Substitutions in a nanobody against a C-deglycosylation enzyme beta subunit

The target is the C-deglycosylation enzyme beta subunit from Microbacteriaceae.

Target sequence: MTRPELLLGPDAAVAGPGGLEVRIRQPWYRSLPLTSVLGVTVAIDGEDVPADAIRLRVNGRSRTFDELAEVWDEVWFIQDEGAVEIAGVERAAGDDVDVSVEIELRFPYIIIDGVGPLTRRTDARRTLSVQENRP

Starting nanobody, numbered sequentially along the chain: ELQLVESGGGLVQAGGSLTVSCAASGSNYQIMLMGWSRQAPGKERELVAEILKNGMTYYADTVKGRFTISRDNAKNTLYLQMNSLKPEDTAMYYCAAIVYDLRTGEVYDYWGQGTQVTVSG

Here is the predicted structure of the unmutated complex.
């Protein structure tokens, strides 16, 4: 079952060295291959972030979604956060920010007859206080 | 519209066994997965077991080796056989399904009303 309550936590907004980061967790109960992450969309304070300004950092590496589609040998473990890196959006620790996020996942082991693998979109929105970046 | 109806809950002594069932009814859908979740008073709902359309299963660590999920595809009925029951298994047990609707092409989540399992002793 989908777990939308996991996607966006109360401390998810972080002031990163390259701009605002939004920490997310998979809204699912099983680890998925990185190729199952079809995309993430983000809006900050009501403004959509262009797709080319977004990268996902999982397993210590930042990648675009086109790059993730080719990473066949890595898994996003269910206990690990991903960091959505947003270029060109600067917020300071202590600022409030309205974050909307949507993730689209593919489940390669769940096949809809006549269609293909199941896909699900999950969204969350919160007003967050921006945290200091901590290792 | 899919309907999920649980049955088979009740009071059982610790160490005992119980089977809960979930009948799925309706037309024009594919059931992608079905599962059982439970919620004890004052606790968050937790996934107990799940079975995918292809027969793959998942079990929470707290029930692994004691509970068995199964599905009768001809009857569209989900079962949870619970053995070696403990007082901490006391909870409301909910059936759930992820379903592809053949008419709309949309995916929906369905939940039953729940059936109470109480383990005494």
């Amino acid at each position: 079952m989908t777990r939308p309550e996991l996607l966006l936590g109360p401390d998810a907004a972080v002031a990163g060295p390259g701009g605002l980061e939004v920490r997310i967790r998979q809204p699912w109960y099983r680890s998925l291959p990185l190729t199952s992450v079809l995309g993430v969309t983000v809006a900050i304070d009501g403004e959509d972030v262009p797709a080319d300004a977004i990268r996902l950092r999982v397993n210590g590496r930042s990648r675009t979604f086109d790059e993730l589609a080719e990473v066949w040998d890595e898994v996003w473990f269910i206990q690990d956060e991903g960091a959505v890196e947003i270029a060109g959006v600067e917020r300071a620790a202590g600022d409030d920010v309205d974050v909307s996020v949507e993730i689209e996942l593919r489940f390669p082991y769940i096949i809809i007859d006549g269609v293909g693998p199941l896909t699900r979109r999950t969204d969350a929105r919160r007003t967050l206080s921006v945290q200091e970046n901590r290792p | 519209e899919l309907q999920l109806v649980e049955s088979g809950g009740g009071l059982v002594q610790a160490g005992g066994s119980l089977t809960v069932s979930c009948a799925a009814s309706g037309s024009n859908y594919q059931i992608m997965l079905m599962g059982w979740s439970r919620q004890a008073p004052g606790k968050e709902r937790e996934l107990v077991a799940e079975i995918l359309k292809n027969g793959m299963t998942y079990y929470a660590d707290t029930v692994k080796g004691r509970f068995t999920i199964s599905r009768d595809n001809a009857k569209n009925t989900l079962y949870l056989q619970m053995n070696s029951l403990k007082p901490e298994d006391t909870a409301m047990y909910y059936c759930a399904a992820i379903v592809y609707d053949l008419r709309t092409g949309e995916v929906y989540d369905y939940w039953g009303q729940g059936t109470q399992v109480t383990v005494s002793g």

Every structure and effect described here comes from computational prediction, not from measurement.

How does binding shift, if at all, when the starting nanobody takes both Tyr58 to Asp and Tyr100 to Pro? It is predicted to shift sharply downward. Binder Tyr58 in CDR2 originally rests against target Tyr29, and Tyr100 in CDR3 against target Ile112 and Val115. The variant cannot be placed reliably, so neither substitution can be singled out. The starting design remains the reference, the design on which each variant is built and against which it is judged.

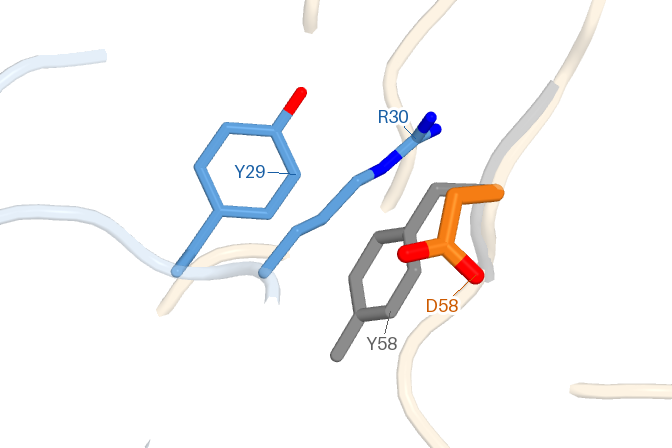
Tyr58 to Asp, laid onto the reference pose, with the old side chain gray, the new one orange and target Tyr29 and Arg30 blue. The close-ups each come from a single predicted structure, whose polar contacts are dashed; some don't hold up in repeat predictions, and the text doesn't count them.

Does Lys53 to His make the nanobody a weaker binder? Yes, it is predicted to be weaker. This CDR2 lysine forms a salt bridge with target Asp113, whereas histidine hydrogen-bonds to the backbone of target Ile111. Binder Asn54 also loses its bond to target Tyr109, although binder Tyr58 gains contact with target Arg30. A shorter, mostly neutral side chain probably cannot make up for the charge pair.

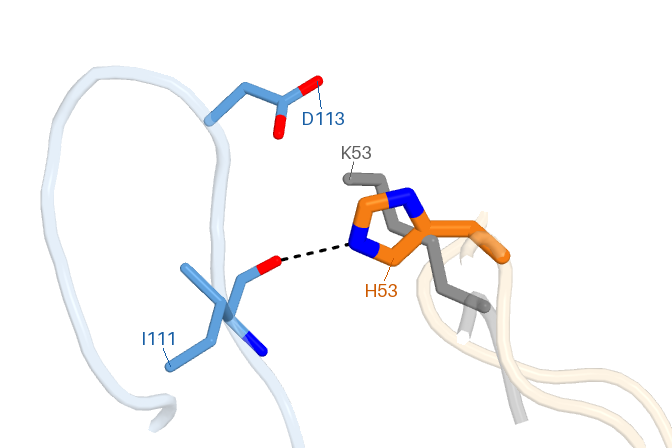
Lys53 to His, with target Ile111 and Asp113.

If we introduce Asp109 to Ser, does binding go down? No, predicted binding goes up. The CDR3 aspartate touches target Met1 and forms a salt bridge with target Arg120, while serine makes just a hydrogen bond to that arginine. Elsewhere, binder Lys53 gains a bond to the backbone of target Ile111, which may help, but the local contacts do not explain the gain. This variant becomes the reference.

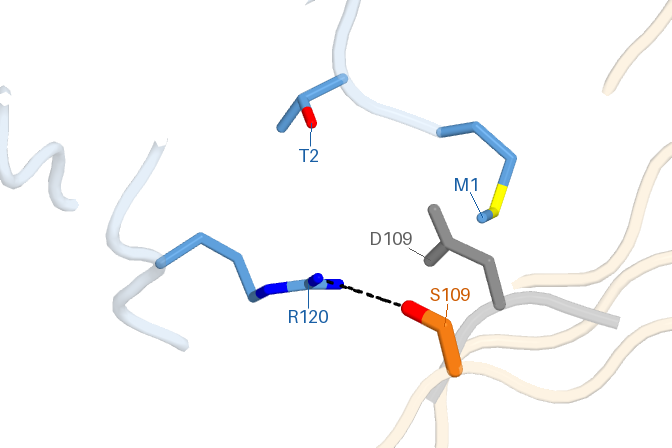
Asp109 to Ser, with target Met1, Thr2 and Arg120.

Should we expect Leu52 to Val to improve the binder? No, expect no meaningful change. Leucine in CDR2 lies against target Tyr109 and Ile110, and the shorter valine reaches only Ile110. Its contact with the tyrosine thus seems dispensable, but the reference keeps leucine.

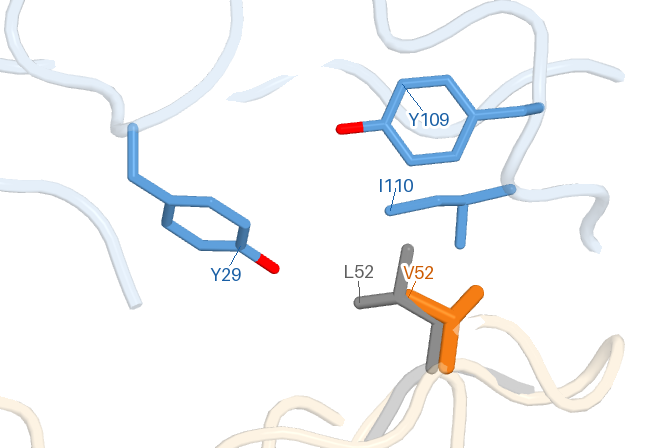
Leu52 to Val, with target Tyr29, Tyr109 and Ile110.

How does Tyr58 to Trp change binding to the target? It leaves predicted binding about as it is. Tryptophan takes over the packing against target Tyr29, suggesting that another large aromatic ring can do this job. Binder Leu47 loses touch with target Tyr29, and binder Ala96 with target Met1, at no evident net cost. The substitution is not carried forward.

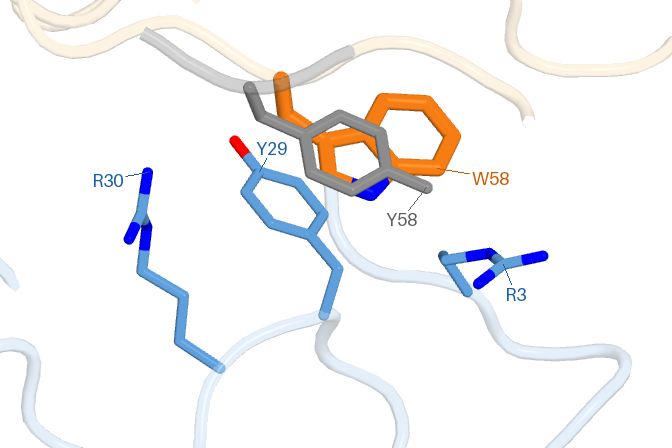
Tyr58 to Trp, with target Arg3, Tyr29 and Arg30.

What verdict would you give Asn54 to Arg together with Tyr100 to Pro? Very unfavorable; predicted binding falls steeply. In the reference, Asn54 in CDR2 hydrogen-bonds to the backbone of target Tyr109, and binder Tyr100 covers target Ile112 and Val115. No dependable arrangement emerges for the variant. Proline may distort CDR3 and arginine may be too long for the backbone bond, but their effects cannot be separated.

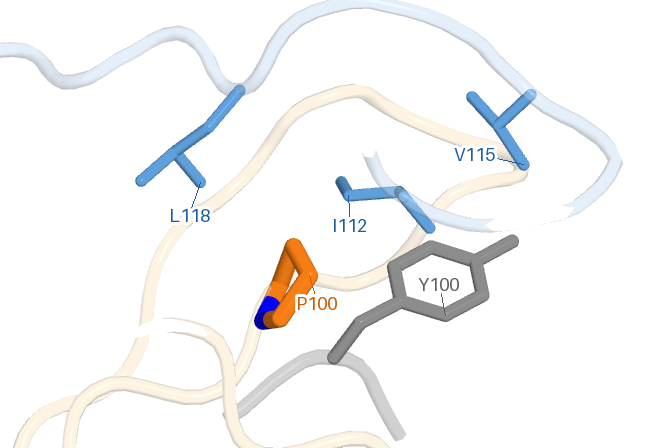
Tyr100 to Pro, laid onto the reference pose, with target Ile112, Val115 and Leu118.

Which way, if any, does binding shift with Ile98 to Arg plus Tyr100 to Phe? The predicted shift is far downward. Ile98 in CDR3 sits against target Met1, Leu118 and Arg120, and binder Tyr100 against target Ile112 and Val115. The variant's placement is too uncertain to read new contacts. A positive charge beside target Arg120 is a plausible problem, though losing the tyrosine hydroxyl could also matter.

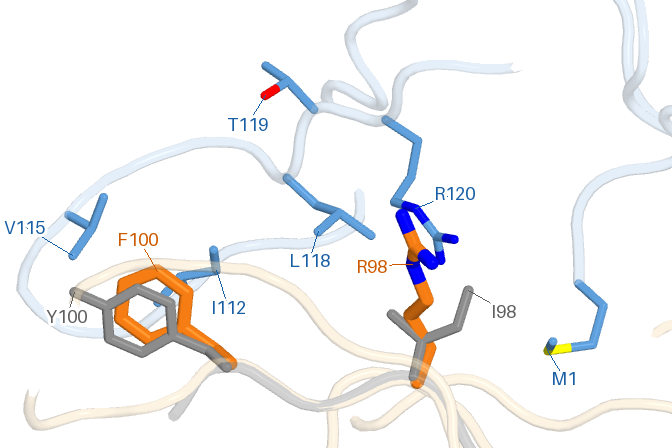
Ile98 to Arg and Tyr100 to Phe, laid onto the reference pose, with target Met1, Ile112, Val115, Leu118 and Arg120.

Is the nanobody a weaker binder with Gln30 to Leu? Yes, it is predicted to be much weaker. Gln30 in CDR1 lies against target Ile112 and Asp113 and hydrogen-bonds to the latter's backbone. With leucine, the nanobody finds no convincing position on the target. A leucine side chain cannot form hydrogen bonds, so the glutamine amide is probably an important anchor.

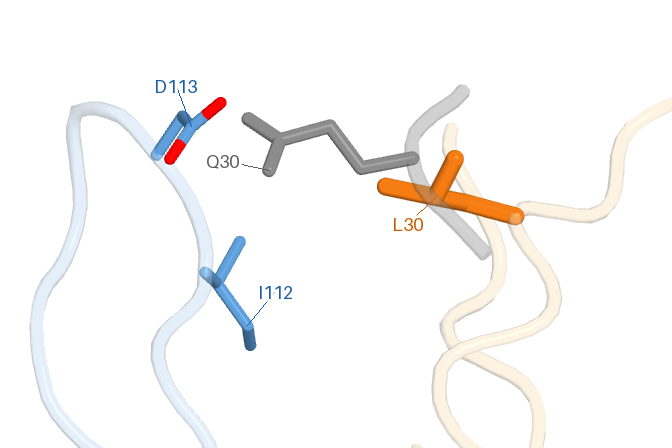
Gln30 to Leu, with target Ile112 and Asp113.

If we make Asn54 to Asp, does binding go down? Yes, predicted binding drops. The hydrogen bond to the backbone of target Tyr109 gives way to a glancing contact. Binder Met56 also leaves that tyrosine, and binder Thr57 loses a backbone hydrogen bond with target Arg30. Aspartate has nearly the shape of asparagine but is charged and lacks its hydrogen-bond donor, which may loosen this stretch of CDR2.

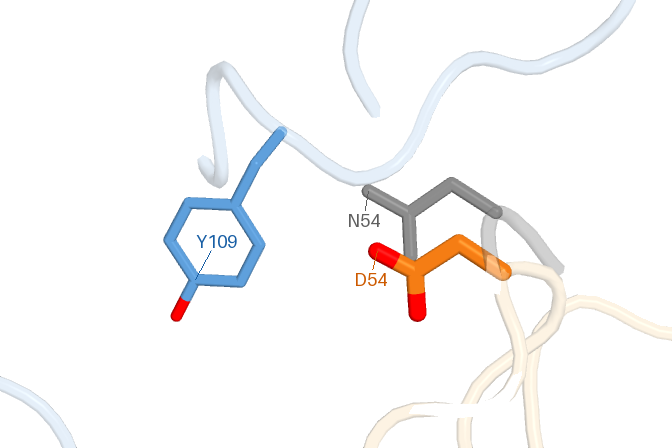
Asn54 to Asp, with target Tyr109.

Would you expect an improvement from Gln30 to Glu? No, expect a large decline. The reference bond to the backbone of target Asp113 has no counterpart to inspect, because the modelled complex is unreliable. Glutamate would bring a negative charge beside that aspartate. Since neither leucine nor glutamate offers a side-chain donor, both results point toward a need for the amide.

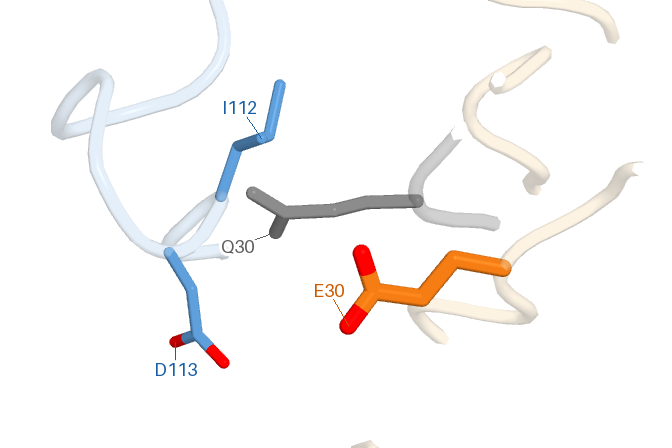
Gln30 to Glu, with target Ile112 and Asp113.

What does Tyr58 to Val do to binding? It severely erodes predicted binding. Valine still touches target Tyr29, but the backbone hydrogen bonds linking binder Lys53 to target Ile111 and binder Thr57 to target Arg30 disappear. Given that tryptophan is tolerated, a broad ring may seat CDR2 in a way that a small branched side chain cannot.

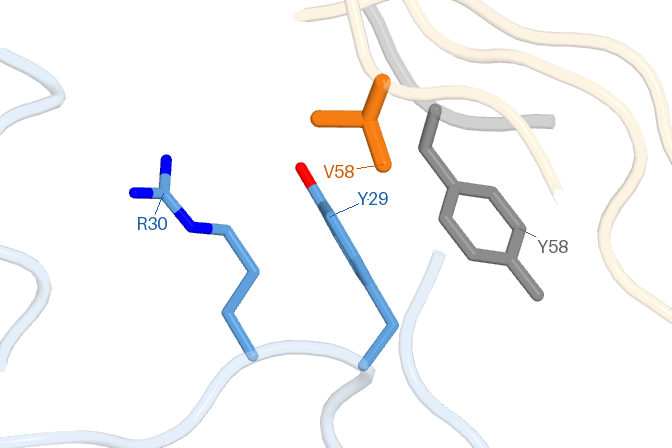
Tyr58 to Val, with target Tyr29 and Arg30.

How would you judge Leu33 to Ile? Neutral; predicted binding is flat. Leucine in CDR1 only grazes target Met1, Trp28 and Ile110. Isoleucine settles against the latter two, and binder Leu52 also reaches target Trp28. Added contact does not necessarily make a better design, and the reference stays as it is.

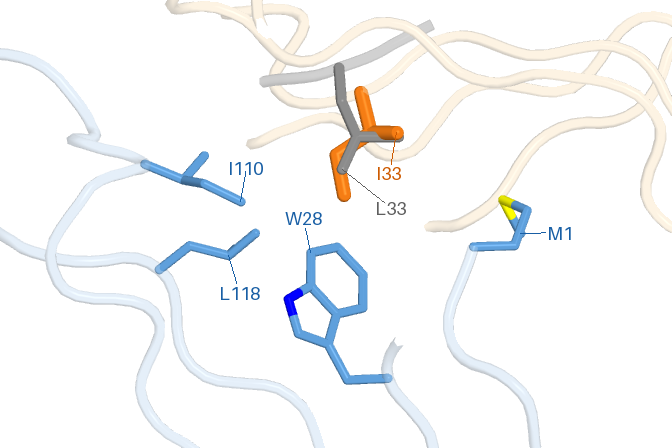
Leu33 to Ile, with target Met1, Trp28, Ile110 and Leu118.

Does binding shift when Tyr58 to His is paired with Ile98 to Leu? It shifts strongly downward in the prediction. Histidine still meets target Tyr29, while leucine keeps target Met1 but gives up Leu118 and Arg120. Binder Ala96 and Trp111 also lose target Met1. The smaller ring, the altered branching in CDR3 or both could be responsible.

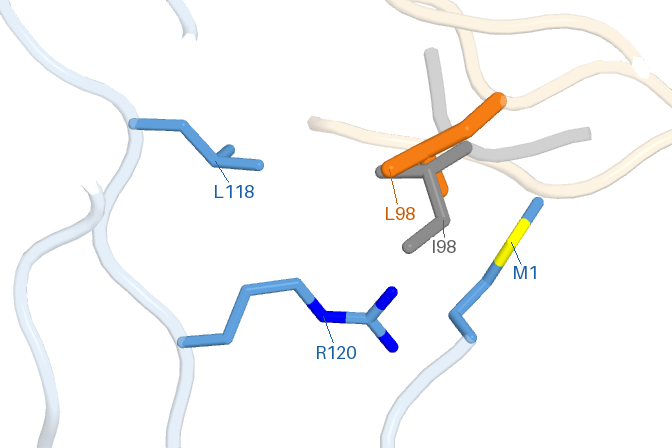
Ile98 to Leu, with target Met1, Leu118 and Arg120.

Does Ile98 to Thr weaken the binder? Not weaker; it is predicted to be stronger, in fact. Where isoleucine presses against target Met1, Leu118 and Arg120, threonine only brushes Met1 and Arg120, and binder Ser109 now reaches that methionine. A small polar side chain may suit the neighborhood of the charged arginine, although the contacts alone do not establish why. This variant, carrying Thr98 and Ser109, becomes the reference.

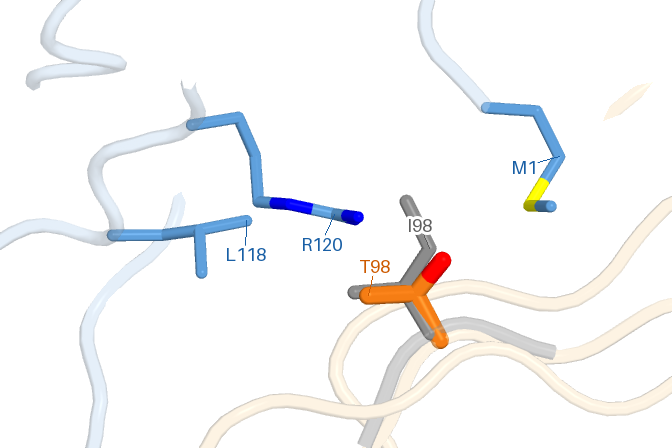
Ile98 to Thr, with target Met1, Leu118 and Arg120.

If we introduce Leu52 to Ile, does binding fall? No, predicted binding holds steady. Isoleucine lies against target Tyr109 and Ile110 just as leucine does. Together with the valine result, this suggests that the exact shape of the aliphatic side chain matters little here. Leucine stays.

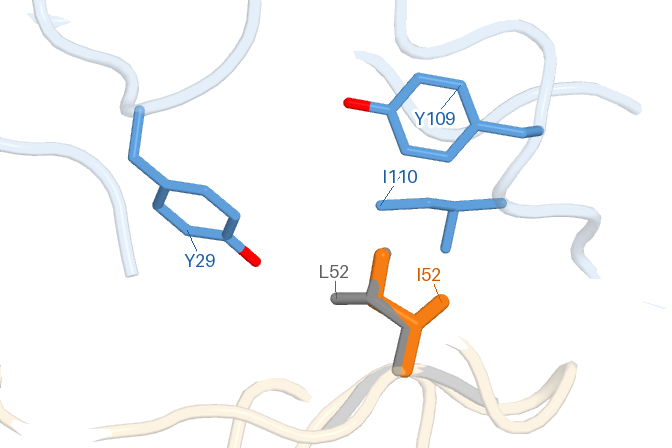
Leu52 to Ile, with target Tyr29, Tyr109 and Ile110.

Should Glu50 to Ser combined with Tyr100 to Glu improve the binder? No, expect a steep decline. Glu50 in CDR2 hydrogen-bonds to the backbone of target Met1 and to target Tyr29, against which it also packs. The variant yields no trustworthy complex. Serine may be too short for those bonds, and glutamate at binder position 100 would face the nonpolar target Ile112 and Val115, so either could be at fault.

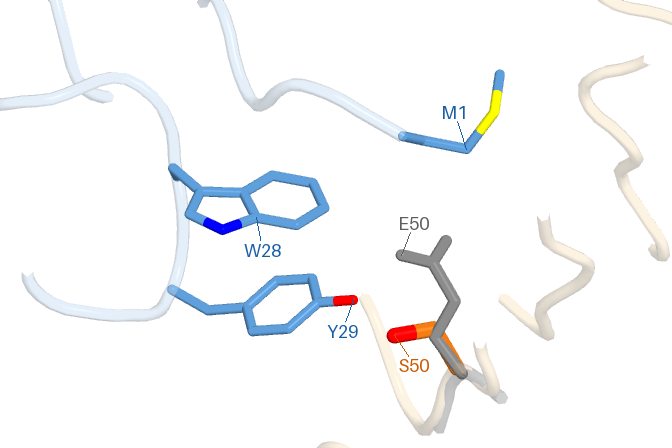
Glu50 to Ser, laid onto the reference pose, with target Met1, Trp28 and Tyr29.

How does Ser109 to Arg affect binding? It greatly erodes predicted binding. Arginine keeps the contact with target Met1 but loses the hydrogen bond to target Arg120. Binder Met32 also parts from target Ile111, and binder Trp111 from target Met1. Added bulk and repulsion between the arginines are likely causes.

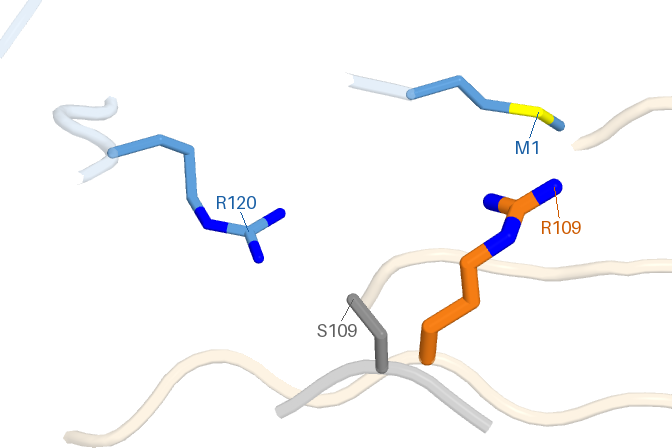
Ser109 to Arg, with target Met1 and Arg120.

What is the verdict on Thr57 to Ile together with Ser109 to Asp? Favorable; predicted binding goes up. Aspartate keeps the contact with target Met1 and replaces serine's hydrogen bond to target Arg120 with a salt bridge. In CDR2, Thr57 has a backbone hydrogen bond with target Arg30, whereas isoleucine makes no lasting target contact. Binder Met32 also loses target Ile111. The salt bridge may help alongside Thr98, but serine does better than aspartate alongside Ile98, and neither substitution is tested alone here. Both are carried forward.

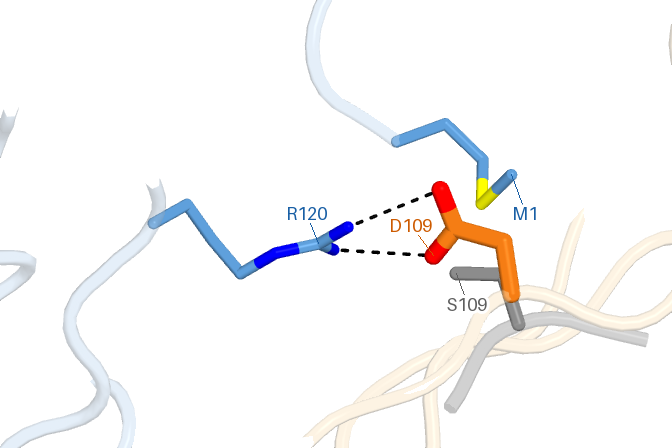
Ser109 to Asp, with target Met1 and Arg120.

This last variant is the best overall, and it is predicted to bind far better than the start, with a confidently modelled interface. Because position 109 returns to aspartate, its only net substitutions are Thr57 to Ile and Ile98 to Thr.

Final nanobody: ELQLVESGGGLVQAGGSLTVSCAASGSNYQIMLMGWSRQAPGKERELVAEILKNGMIYYADTVKGRFTISRDNAKNTLYLQMNSLKPEDTAMYYCAATVYDLRTGEVYDYWGQGTQVTVSG

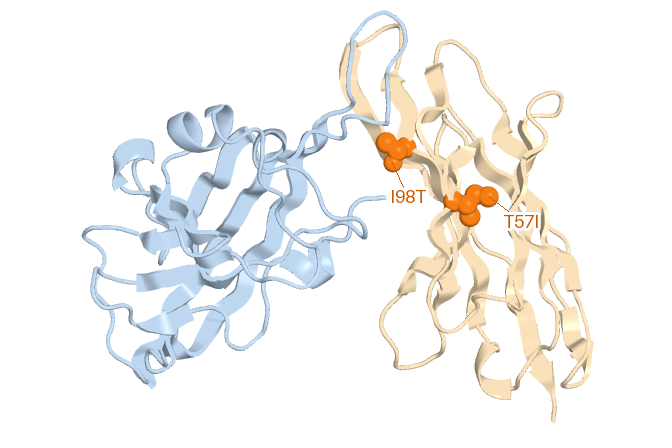
The whole final complex, with the target pale blue, the binder pale orange and the side chains that differ from the start as orange spheres.

Along the target loop from Tyr109 to Val115, the predictions favor hydrogen-bond donors supported by nonpolar packing. The binder does best with the amides of Gln30 and Asn54 facing the target backbone, and with the positive Lys53 beside target Asp113. Binder position 52 accepts leucine, isoleucine or valine. Binder Met32 and Tyr100 cover target Ile112, and the tyrosine seems worth keeping, although it is only ever replaced alongside another substitution.

At target Tyr29, the predictions favor a large aromatic residue, tyrosine or tryptophan, at binder position 58, with Glu50 supplying hydrogen bonds. Around target Met1 and Arg120, they favor compact polar or acidic side chains. In the final design, binder Thr98 hydrogen-bonds to the arginine and Asp109 pairs with its charge, while Ala96, Val107 and Trp111 provide the packing nearby.

The predictions argue against leucine or glutamate at binder position 30, histidine at 53, aspartate at 54, valine at 58 and arginine next to target Arg120. Proline at binder position 100 is also suspect, since both variants containing it fare far worse.